The starting design was a 118-residue nanobody directed at a prefoldin subunit from Selenastraceae, and it lay across the target's helices with all three CDR loops engaged.

Target sequence: MAQPGPDKDTQTLLELRNKLEMSSSYLAMVQQQQRRNAVNTRRAQLTLDELQALPESAPMFKIVGKAYFFSPKPELVEGLSSDVQAGRDAAGELLKQHERAEKALRDVQTEITEVVKGSPAAAAAFQKALAGA

Starting nanobody: EVQLQESGGGLVQAGGSLRLSCAASGSLSGVLSLGWYRQAPGKQREVVAVILLGVVPNYVDSVKGRFTISRDNAKNTVYLQMNSLKPEDTAVYYCNVIRRGVGLTNEWGKGTLVTVSS

Predicted complex (target, then binder):
């Protein structure tokens, strides 16, 4: 068979390098979503806490598009409470995604390590794939 | 963020030896490649020796048998033992780390000059 080694090893390790990059980027994206969700949930909770300290008669506004609308305290409390709960539910789902993403990344790195340990040619090909990045 | 600091370069006679050190500071999680590149005058930077995935050394052919890369995990330091030096080994030697993070990140030291005289 004509020269399958260097070209095949290079193609294989480029595919594994790409898989590693994709898995790493996905984990980073999930971590960013976790941070954004935590900030939004905390903001909603703090707003709810402040709102509940105000008298029922206080004029209260919410933003709808580019406009401000009067909103009764019970409706604002219900909306913010729902937002806090949605944030908590999302945090649970994001934690599961985070755990799956971490496992996928470890699995890819283990696969690469086994291939690279298997031959000096594979090690050289992987180094070239990293440098081309 | 990782900072790399090389030491050990200098002037040496052909046939001599030098040991380069690179101390890494900061977080070294996700390391894929850690080691040494060099750039001779008028040439492109080339790999010399790296440790892949923390365990697999990879050397350029021209230094095999003469150079040995090693790592001291306790000191967070990578070494290049250079024996049987030749004038063609004259170059600026750079420490390099490639890590996974948001994509791949690539960090370089400032380099240390190795001059091998006849």
């Amino acid at each position: 068979m004509a020269q399958p080694g260097p070209d095949k090893d290079t193609q294989t390790l480029l595919e594994l390098r790409n898989k590693l990059e994709m898995s790493s980027s996905y984990l980073a994206m999930v971590q960013q979503q976790q941070r954004r969700n935590a900030v939004n949930t905390r903001r909603a909770q703090l707003t709810l806490d402040e709102l509940q300290a105000l008298p029922e008669s206080a004029p209260m506004f919410k933003i709808v598009g580019k406009a401000y609308f009067f909103s009764p305290k019970p409706e604002l409390v219900e909306g913010l409470s729902s937002d806090v709960q949605a944030g908590r539910d999302a945090a649970g789902e994001l934690l599961k995604q985070h755990e799956r993403a971490e496992k996928a990344l470890r699995d890819v790195q283990t696969e690469i390590t086994e291939v690279v340990k298997g031959s000096p040619a594979a090690a050289a090909a992987f180094q070239k794939a990293l440098a081309g990045a | 963020e990782v900072q790399l600091q090389e030491s050990g370069g200098g002037l040496v006679q052909a046939g001599g030896s030098l040991r380069l050190s690179c101390a890494a500071s900061g977080s070294l999680s996700g390391v894929l490649s850690l080691g040494w590149y060099r750039q001779a005058p008028g040439k492109q930077r080339e790999v010399v020796a790296v440790i892949l995935l923390g365990v697999v050394p990879n050397y350029v052919d021209s230094v095999k048998g003469r150079f040995t890369i090693s790592r001291d995990n306790a000191k967070n330091t990578v070494y290049l033992q250079m024996n049987s030096l030749k004038p063609e080994d004259t170059a600026v030697y750079y420490c390099n780390v490639i890590r996974r993070g948001v994509g791949l990140t690539n960090e370089w030291g400032k380099g240390t000059l190795v001059t091998v005289s006849s």

Numbering runs sequentially along each chain rather than by an antibody scheme. Nothing was measured at the bench: all structures were predicted, and each effect was judged from the computed interface.

The binder's CDR2 rested on the target stretch from Q109 to Q127. In CDR1, L32 bridged target L20 and L130, while CDR3 reached target E21, S24, L105, Q109 and L130. Framework residues Y37 and V47 met target Q127. Each round mutated the best design so far, called the reference.

## Round 1: L53M

After L53M, the modelled interface was plausibly more stable. In CDR2, leucine had packed against target Q109, I112, T113, V116 and F126; methionine kept all but V116. Its flexible, unbranched chain may have fitted this helical surface more comfortably. The variant became the reference.

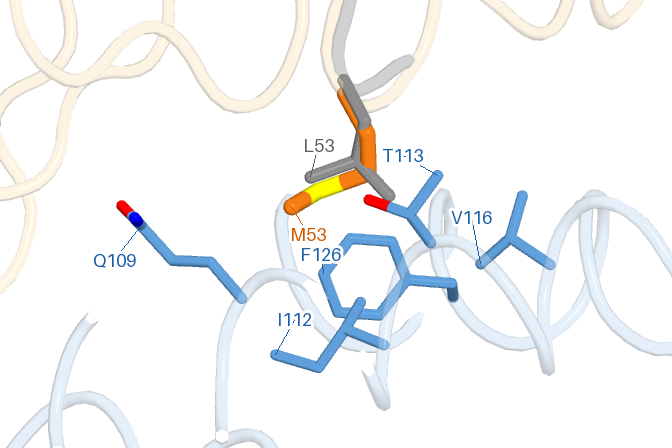
L53M beside target Q109, I112, T113, V116 and F126, with the old side chain gray, the new one orange and the target's residues blue. The close-ups each come from a single predicted structure, whose polar contacts are dashed; the description keeps to bonds found in a majority of the models.

## Round 2: V50Y/N58W

V50Y/N58W brought a possible loss of predicted affinity. Y50 touched target Q127 as valine had, but W58 lost asparagine's contact with A123 and found no lasting partner. Binder residues gained contacts with target K117 and A131, while L52 left Q127 and M53 left F126. The added bulk may have shifted CDR2, though neither mutation was tested alone.

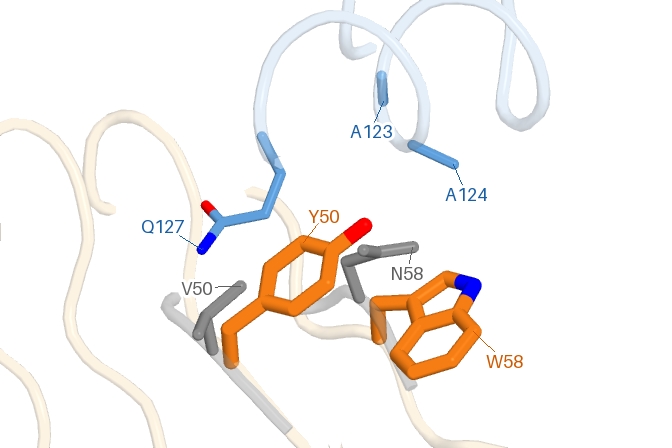
V50Y/N58W near target A123, A124 and Q127.

## Round 3: L32M

Under L32M, predicted affinity moved downward. This CDR1 side chain kept target L20 and L130 and added F126, but binder R100 lost its hydrogen bond to Q109. Methionine's longer reach may have disturbed the neighboring loop.

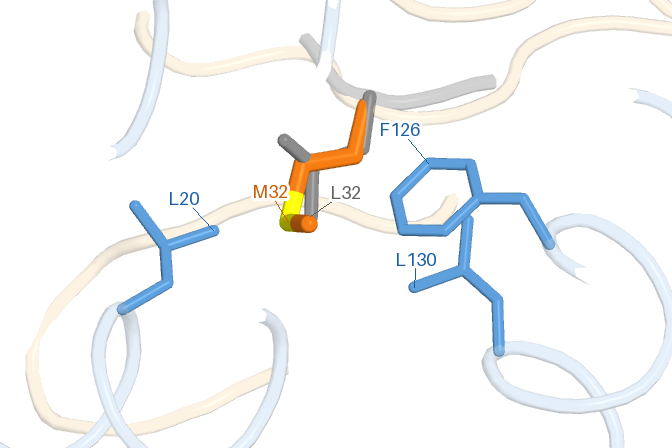
L32M with target L20, F126 and L130.

## Round 4: L52K

L52K was predicted to destabilize the complex severely, leaving no reliable pose. In the reference, this CDR2 leucine lay against target V116, A123, F126 and Q127. Lysine probably brought a charge into a largely nonpolar site with nothing to compensate it.

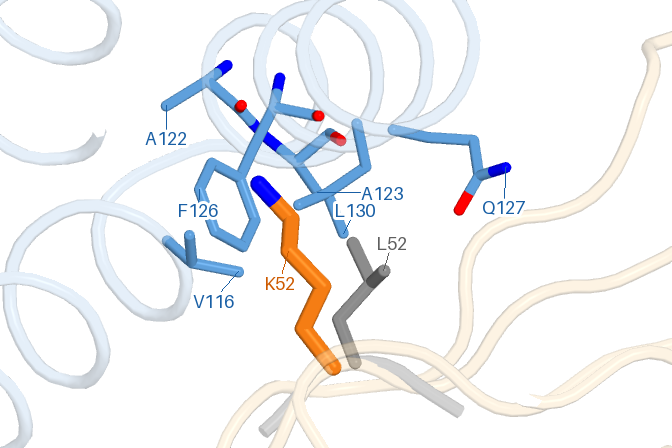
L52K laid onto the earlier pose, among target V116, A123, F126, Q127 and L130.

## Round 5: M53Y

M53Y probably made a much worse binder, and the model could not place it with confidence. Methionine had fitted among target Q109, I112, T113 and F126. A site that accepted two aliphatic side chains may have lacked room for a rigid ring.

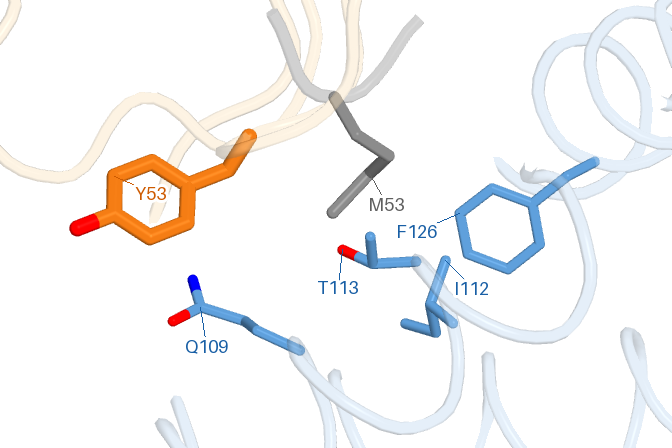
M53Y beside target Q109, I112, T113 and F126.

## Round 6: S33Y

With S33Y, predicted binding was far looser than in the reference, and the docking became uncertain. The CDR1 serine had hydrogen-bonded to target Q127. Tyrosine holds its hydroxyl much farther from the backbone and likely crowded the site.

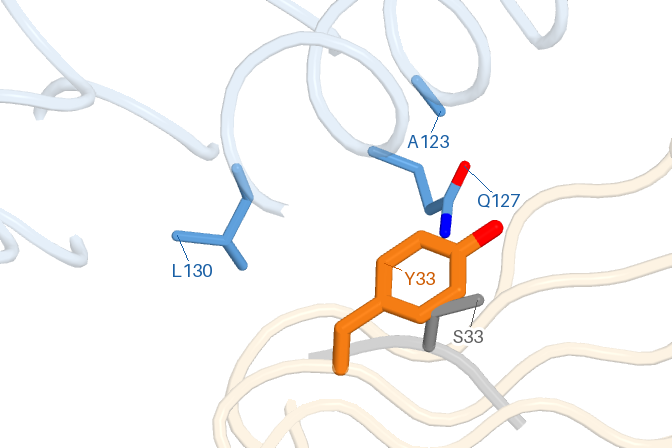
S33Y near target A123, Q127 and L130.

## Round 7: N58D

The modelled interface was much less stable after N58D, with no dependable arrangement of the chains. Asparagine had packed on target A123. Aspartate is nearly the same shape, so the likely cause was its negative charge or the loss of the amide's hydrogen-bond donor.

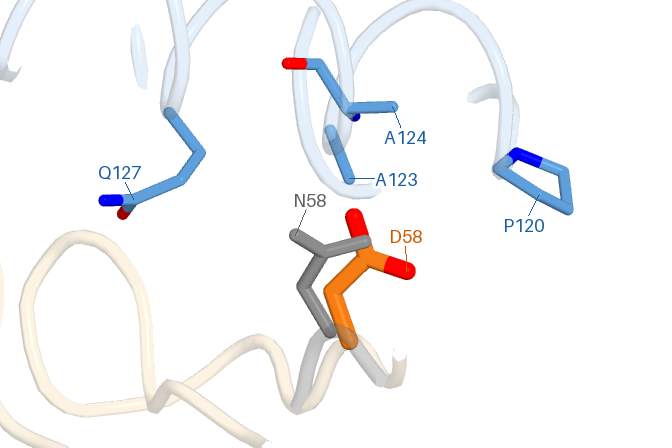
N58D superimposed on the earlier pose, near target P120, A123, A124 and Q127.

## Round 8: L32R

L32R signalled a large loss of predicted affinity and gave no trustworthy pose. Leucine had sat between target L20 and L130, where arginine's charged group would presumably have shed water without finding a partner.

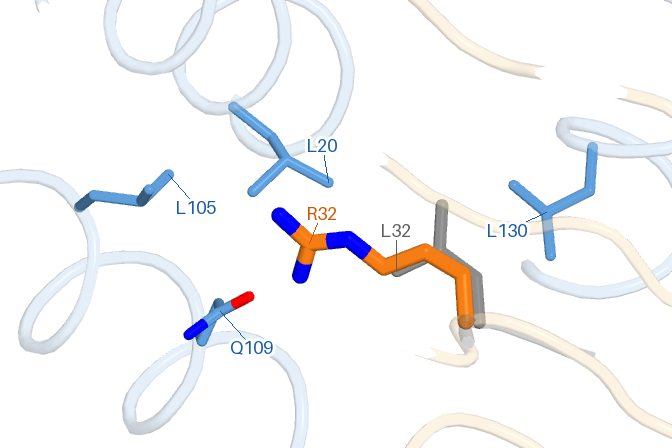
L32R laid onto the earlier pose, with target L20, L105, Q109 and L130.

## Round 9: M53L/V55G

Under M53L/V55G, predicted affinity fell steeply and the pose became unreliable. M53L restored the original leucine at the site formed by target Q109, I112, T113 and F126, so the variant was simply the starting design with V55G. Since that design had docked, the glycine was implicated. V55 had only grazed target T113 and K117, so its role may have been to shape CDR2.

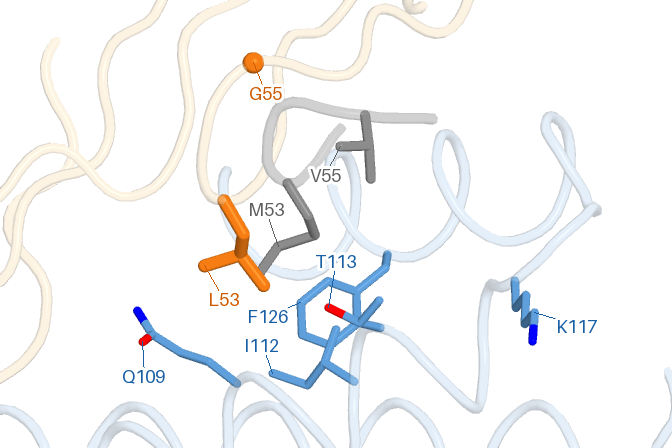
M53L/V55G beside target Q109, I112, T113, K117 and F126.

## Round 10: N58D/G101Q

N58D/G101Q strongly destabilized the modelled complex, which had no convincing pose. In the reference, N58 touched target A123, and the backbone of G101 in CDR3 hydrogen-bonded to S24. N58D alone had done comparable damage, so the effect of glutamine could not be read.

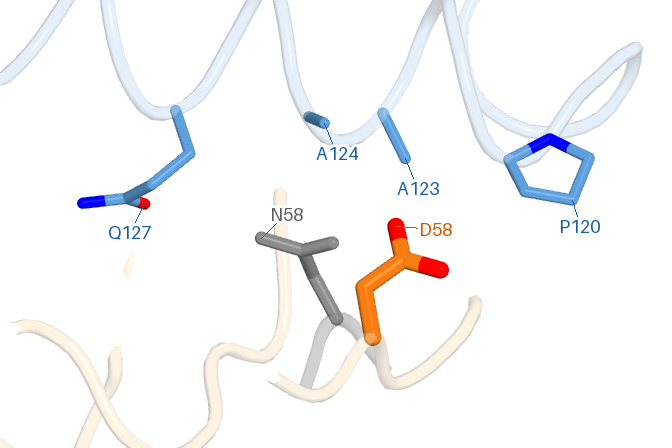
N58D superimposed on the earlier pose, beside target P120, A123, A124 and Q127.

## Round 11: N58R/R100G

N58R/R100G was predicted to be a worse binder. R58 kept target A123, added A124 and hydrogen-bonded to Q127, while binder V55 and V102 picked up K117 and A28. Glycine, however, traded R100's packing on L20, S24 and L105 and its hydrogen bond to Q109 for a backbone bond to S24. Lost packing or a floppier CDR3 may have outweighed the gains, but the mutations were not separated.

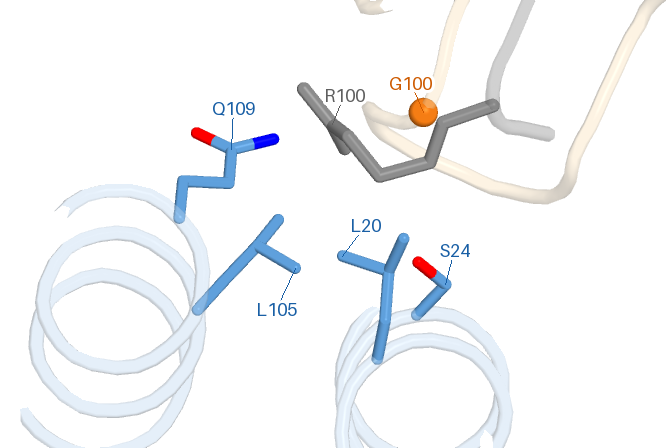
R100G with target L20, S24, L105 and Q109.

## Round 12: S33G/V56T

S33G/V56T was likely far looser than the reference, with no credible docking predicted. Glycine removed the hydroxyl that bonded to target Q127, and threonine put a polar group where CDR2 had packed on V116 and K117. Either could have been responsible.

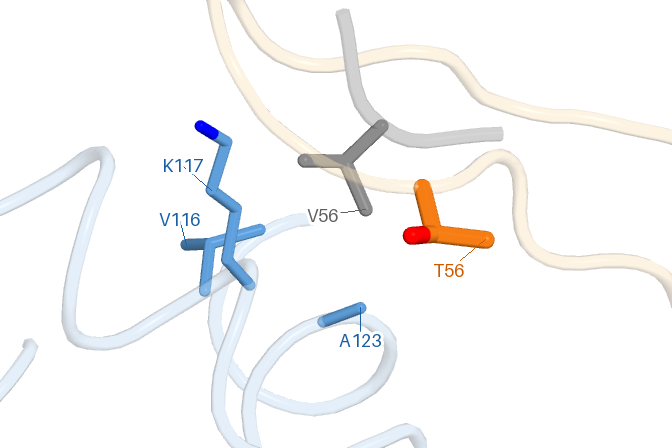
V56T laid onto the earlier pose, near target V116, K117 and A123.

## Round 13: L32I

L32I plausibly made the modelled interface more stable. Isoleucine kept target L20 and L130 and added F126. In CDR3, G103 gained a backbone hydrogen bond to target S25, while R100 left L20. Methionine had also reached F126, so that contact alone was no explanation; isoleucine's compact, branched shape perhaps filled the site while preserving R100's bond to Q109. The variant became the reference, carrying L53M with it.

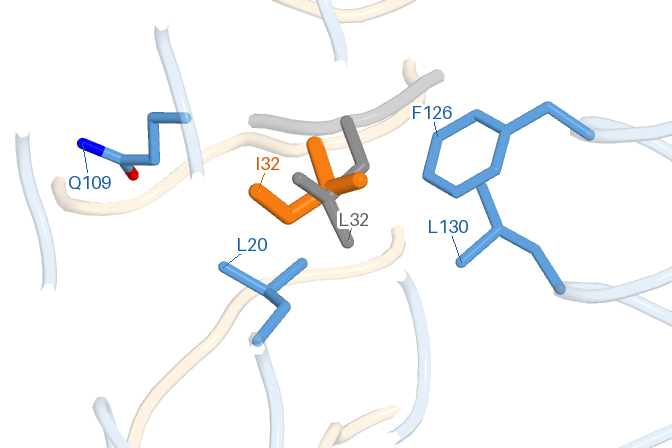
L32I among target L20, Q109, F126 and L130.

## Round 14: N58Y/R100T

N58Y/R100T brought a possible gain in predicted affinity. Y58 extended asparagine's contact with target A123 to A124 and Q127. T100 kept only S24, giving up L105 and Q109, but binder G103 gained a backbone hydrogen bond to S24 and L104 reached L20. The ring may have covered the alanines well, and threonine may have let CDR3 settle closer. The credit could not be divided, and both mutations entered the reference.

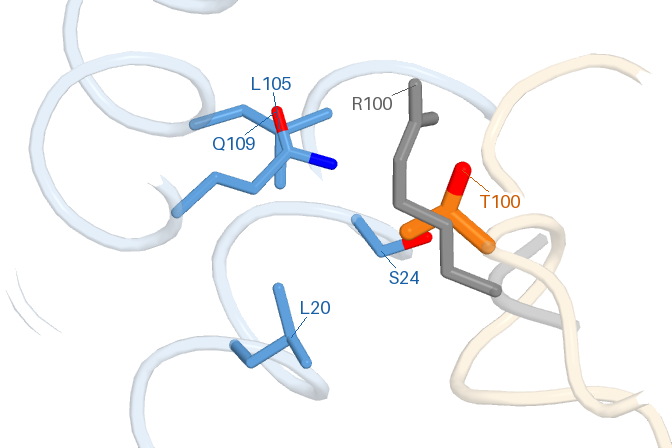
R100T with target L20, S24, L105 and Q109.

## Round 15: V56T

Under V56T alone, predicted affinity dropped sharply. Threonine held neither of valine's partners, target V116 and K117. Binder I32 also lost F126 and L130, and M53 lost T113, despite new contacts with Q127 and A131. Because threonine is close to valine in shape, its polarity was the likely cause, which may also explain round 12.

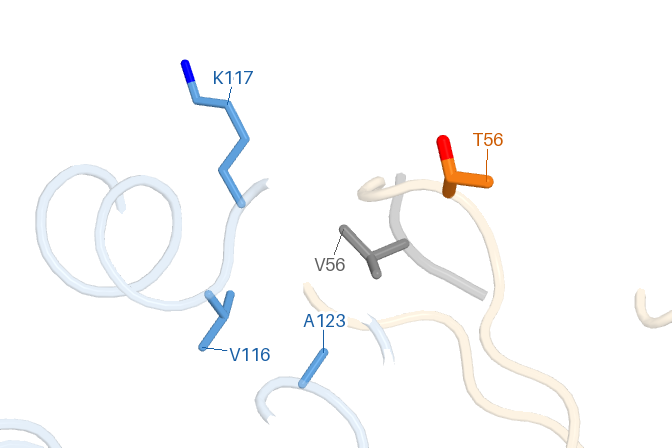
V56T beside target V116, K117 and A123.

## Round 16: I98V/T100H

I98V/T100H was predicted to destabilize the complex. In CDR3, the shorter V98 only brushed target L130, where isoleucine had packed. H100 added L20 and L105 and hydrogen-bonded to S24 and Q109, but binder G103 lost its bond to S24 and L104 left L20. Histidine may have displaced the loop, or the thinner cover on L130 may have been costly.

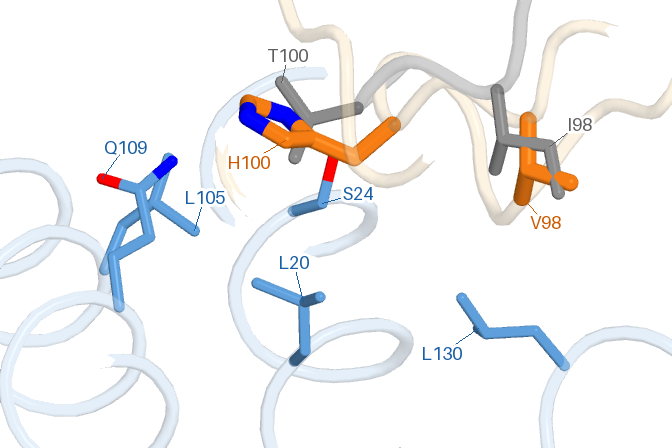
I98V/T100H with target L20, S24, L105, Q109 and L130.

## Round 17: T105V

T105V was probably neutral for predicted binding. Neither side chain at this CDR3 position made lasting contact with the target, so exchanging a hydroxyl for a methyl apparently mattered little. The reference kept threonine.

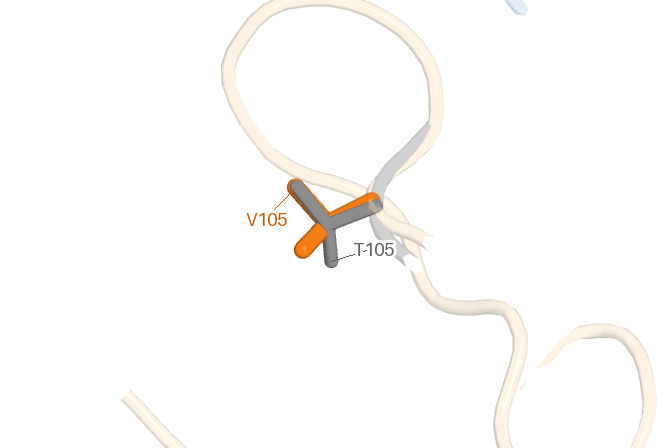
T105V, with no target residue close enough to be drawn.

## Round 18: L52M/Y58M

L52M/Y58M was predicted to bind more loosely than the reference. M58 kept tyrosine's partners, target A123, A124 and Q127. M52 retained F126 and gained Q127 but lost V116 and A123, and binder I32 and M53 both left F126. The loosened packing around F126 was a plausible cause, though it could not be assigned to either mutation.

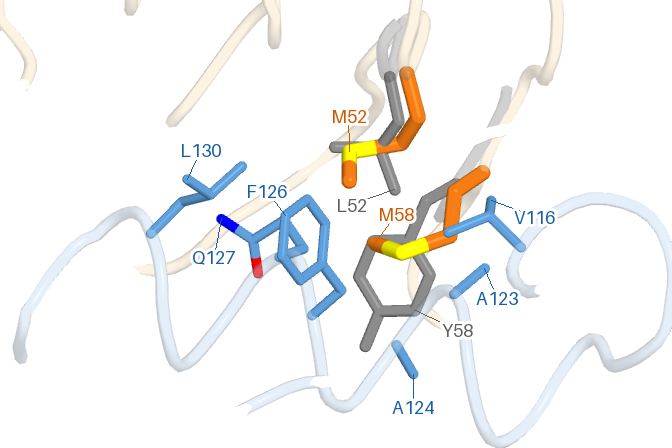
L52M/Y58M among target V116, A123, A124, F126, Q127 and L130.

## The resulting design

The best design, from round 14, carried L32I/L53M/N58Y/R100T. It was predicted to bind far better than the start, with moderate confidence in its interface.

Final nanobody: EVQLQESGGGLVQAGGSLRLSCAASGSLSGVISLGWYRQAPGKQREVVAVILMGVVPYYVDSVKGRFTISRDNAKNTVYLQMNSLKPEDTAVYYCNVIRTGVGLTNEWGKGTLVTVSS

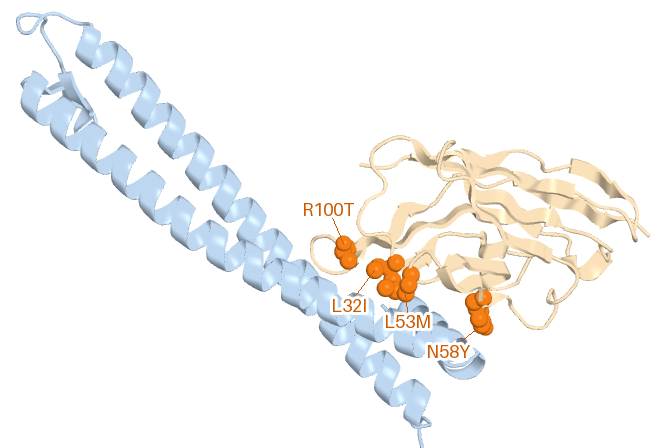
The whole final complex, with the target pale blue, the binder pale orange and side chains that differ from the start as orange spheres.

The predictions favored an aliphatic core, with binder I32, L52 and M53 converging on target F126, V56 covering V116 and K117, and I98 meeting L130. Around it, they favored tyrosine at 58 over target A123, A124 and Q127 together with threonine at 100, an arrangement in which the backbones of G101 and G103 bonded to target S24 and L104 packed on R17, L20 and E21. Framework Y37 and V47 remained against target Q127.

They disfavored positive charge at binder positions 32 and 52, methionine at 32, tyrosine at 33 or 53, glycine at 55, threonine at 56 and aspartate at 58. Overall, the modelled target preferred closely fitting nonpolar side chains, and extra contacts at one position were no guarantee of a better interface.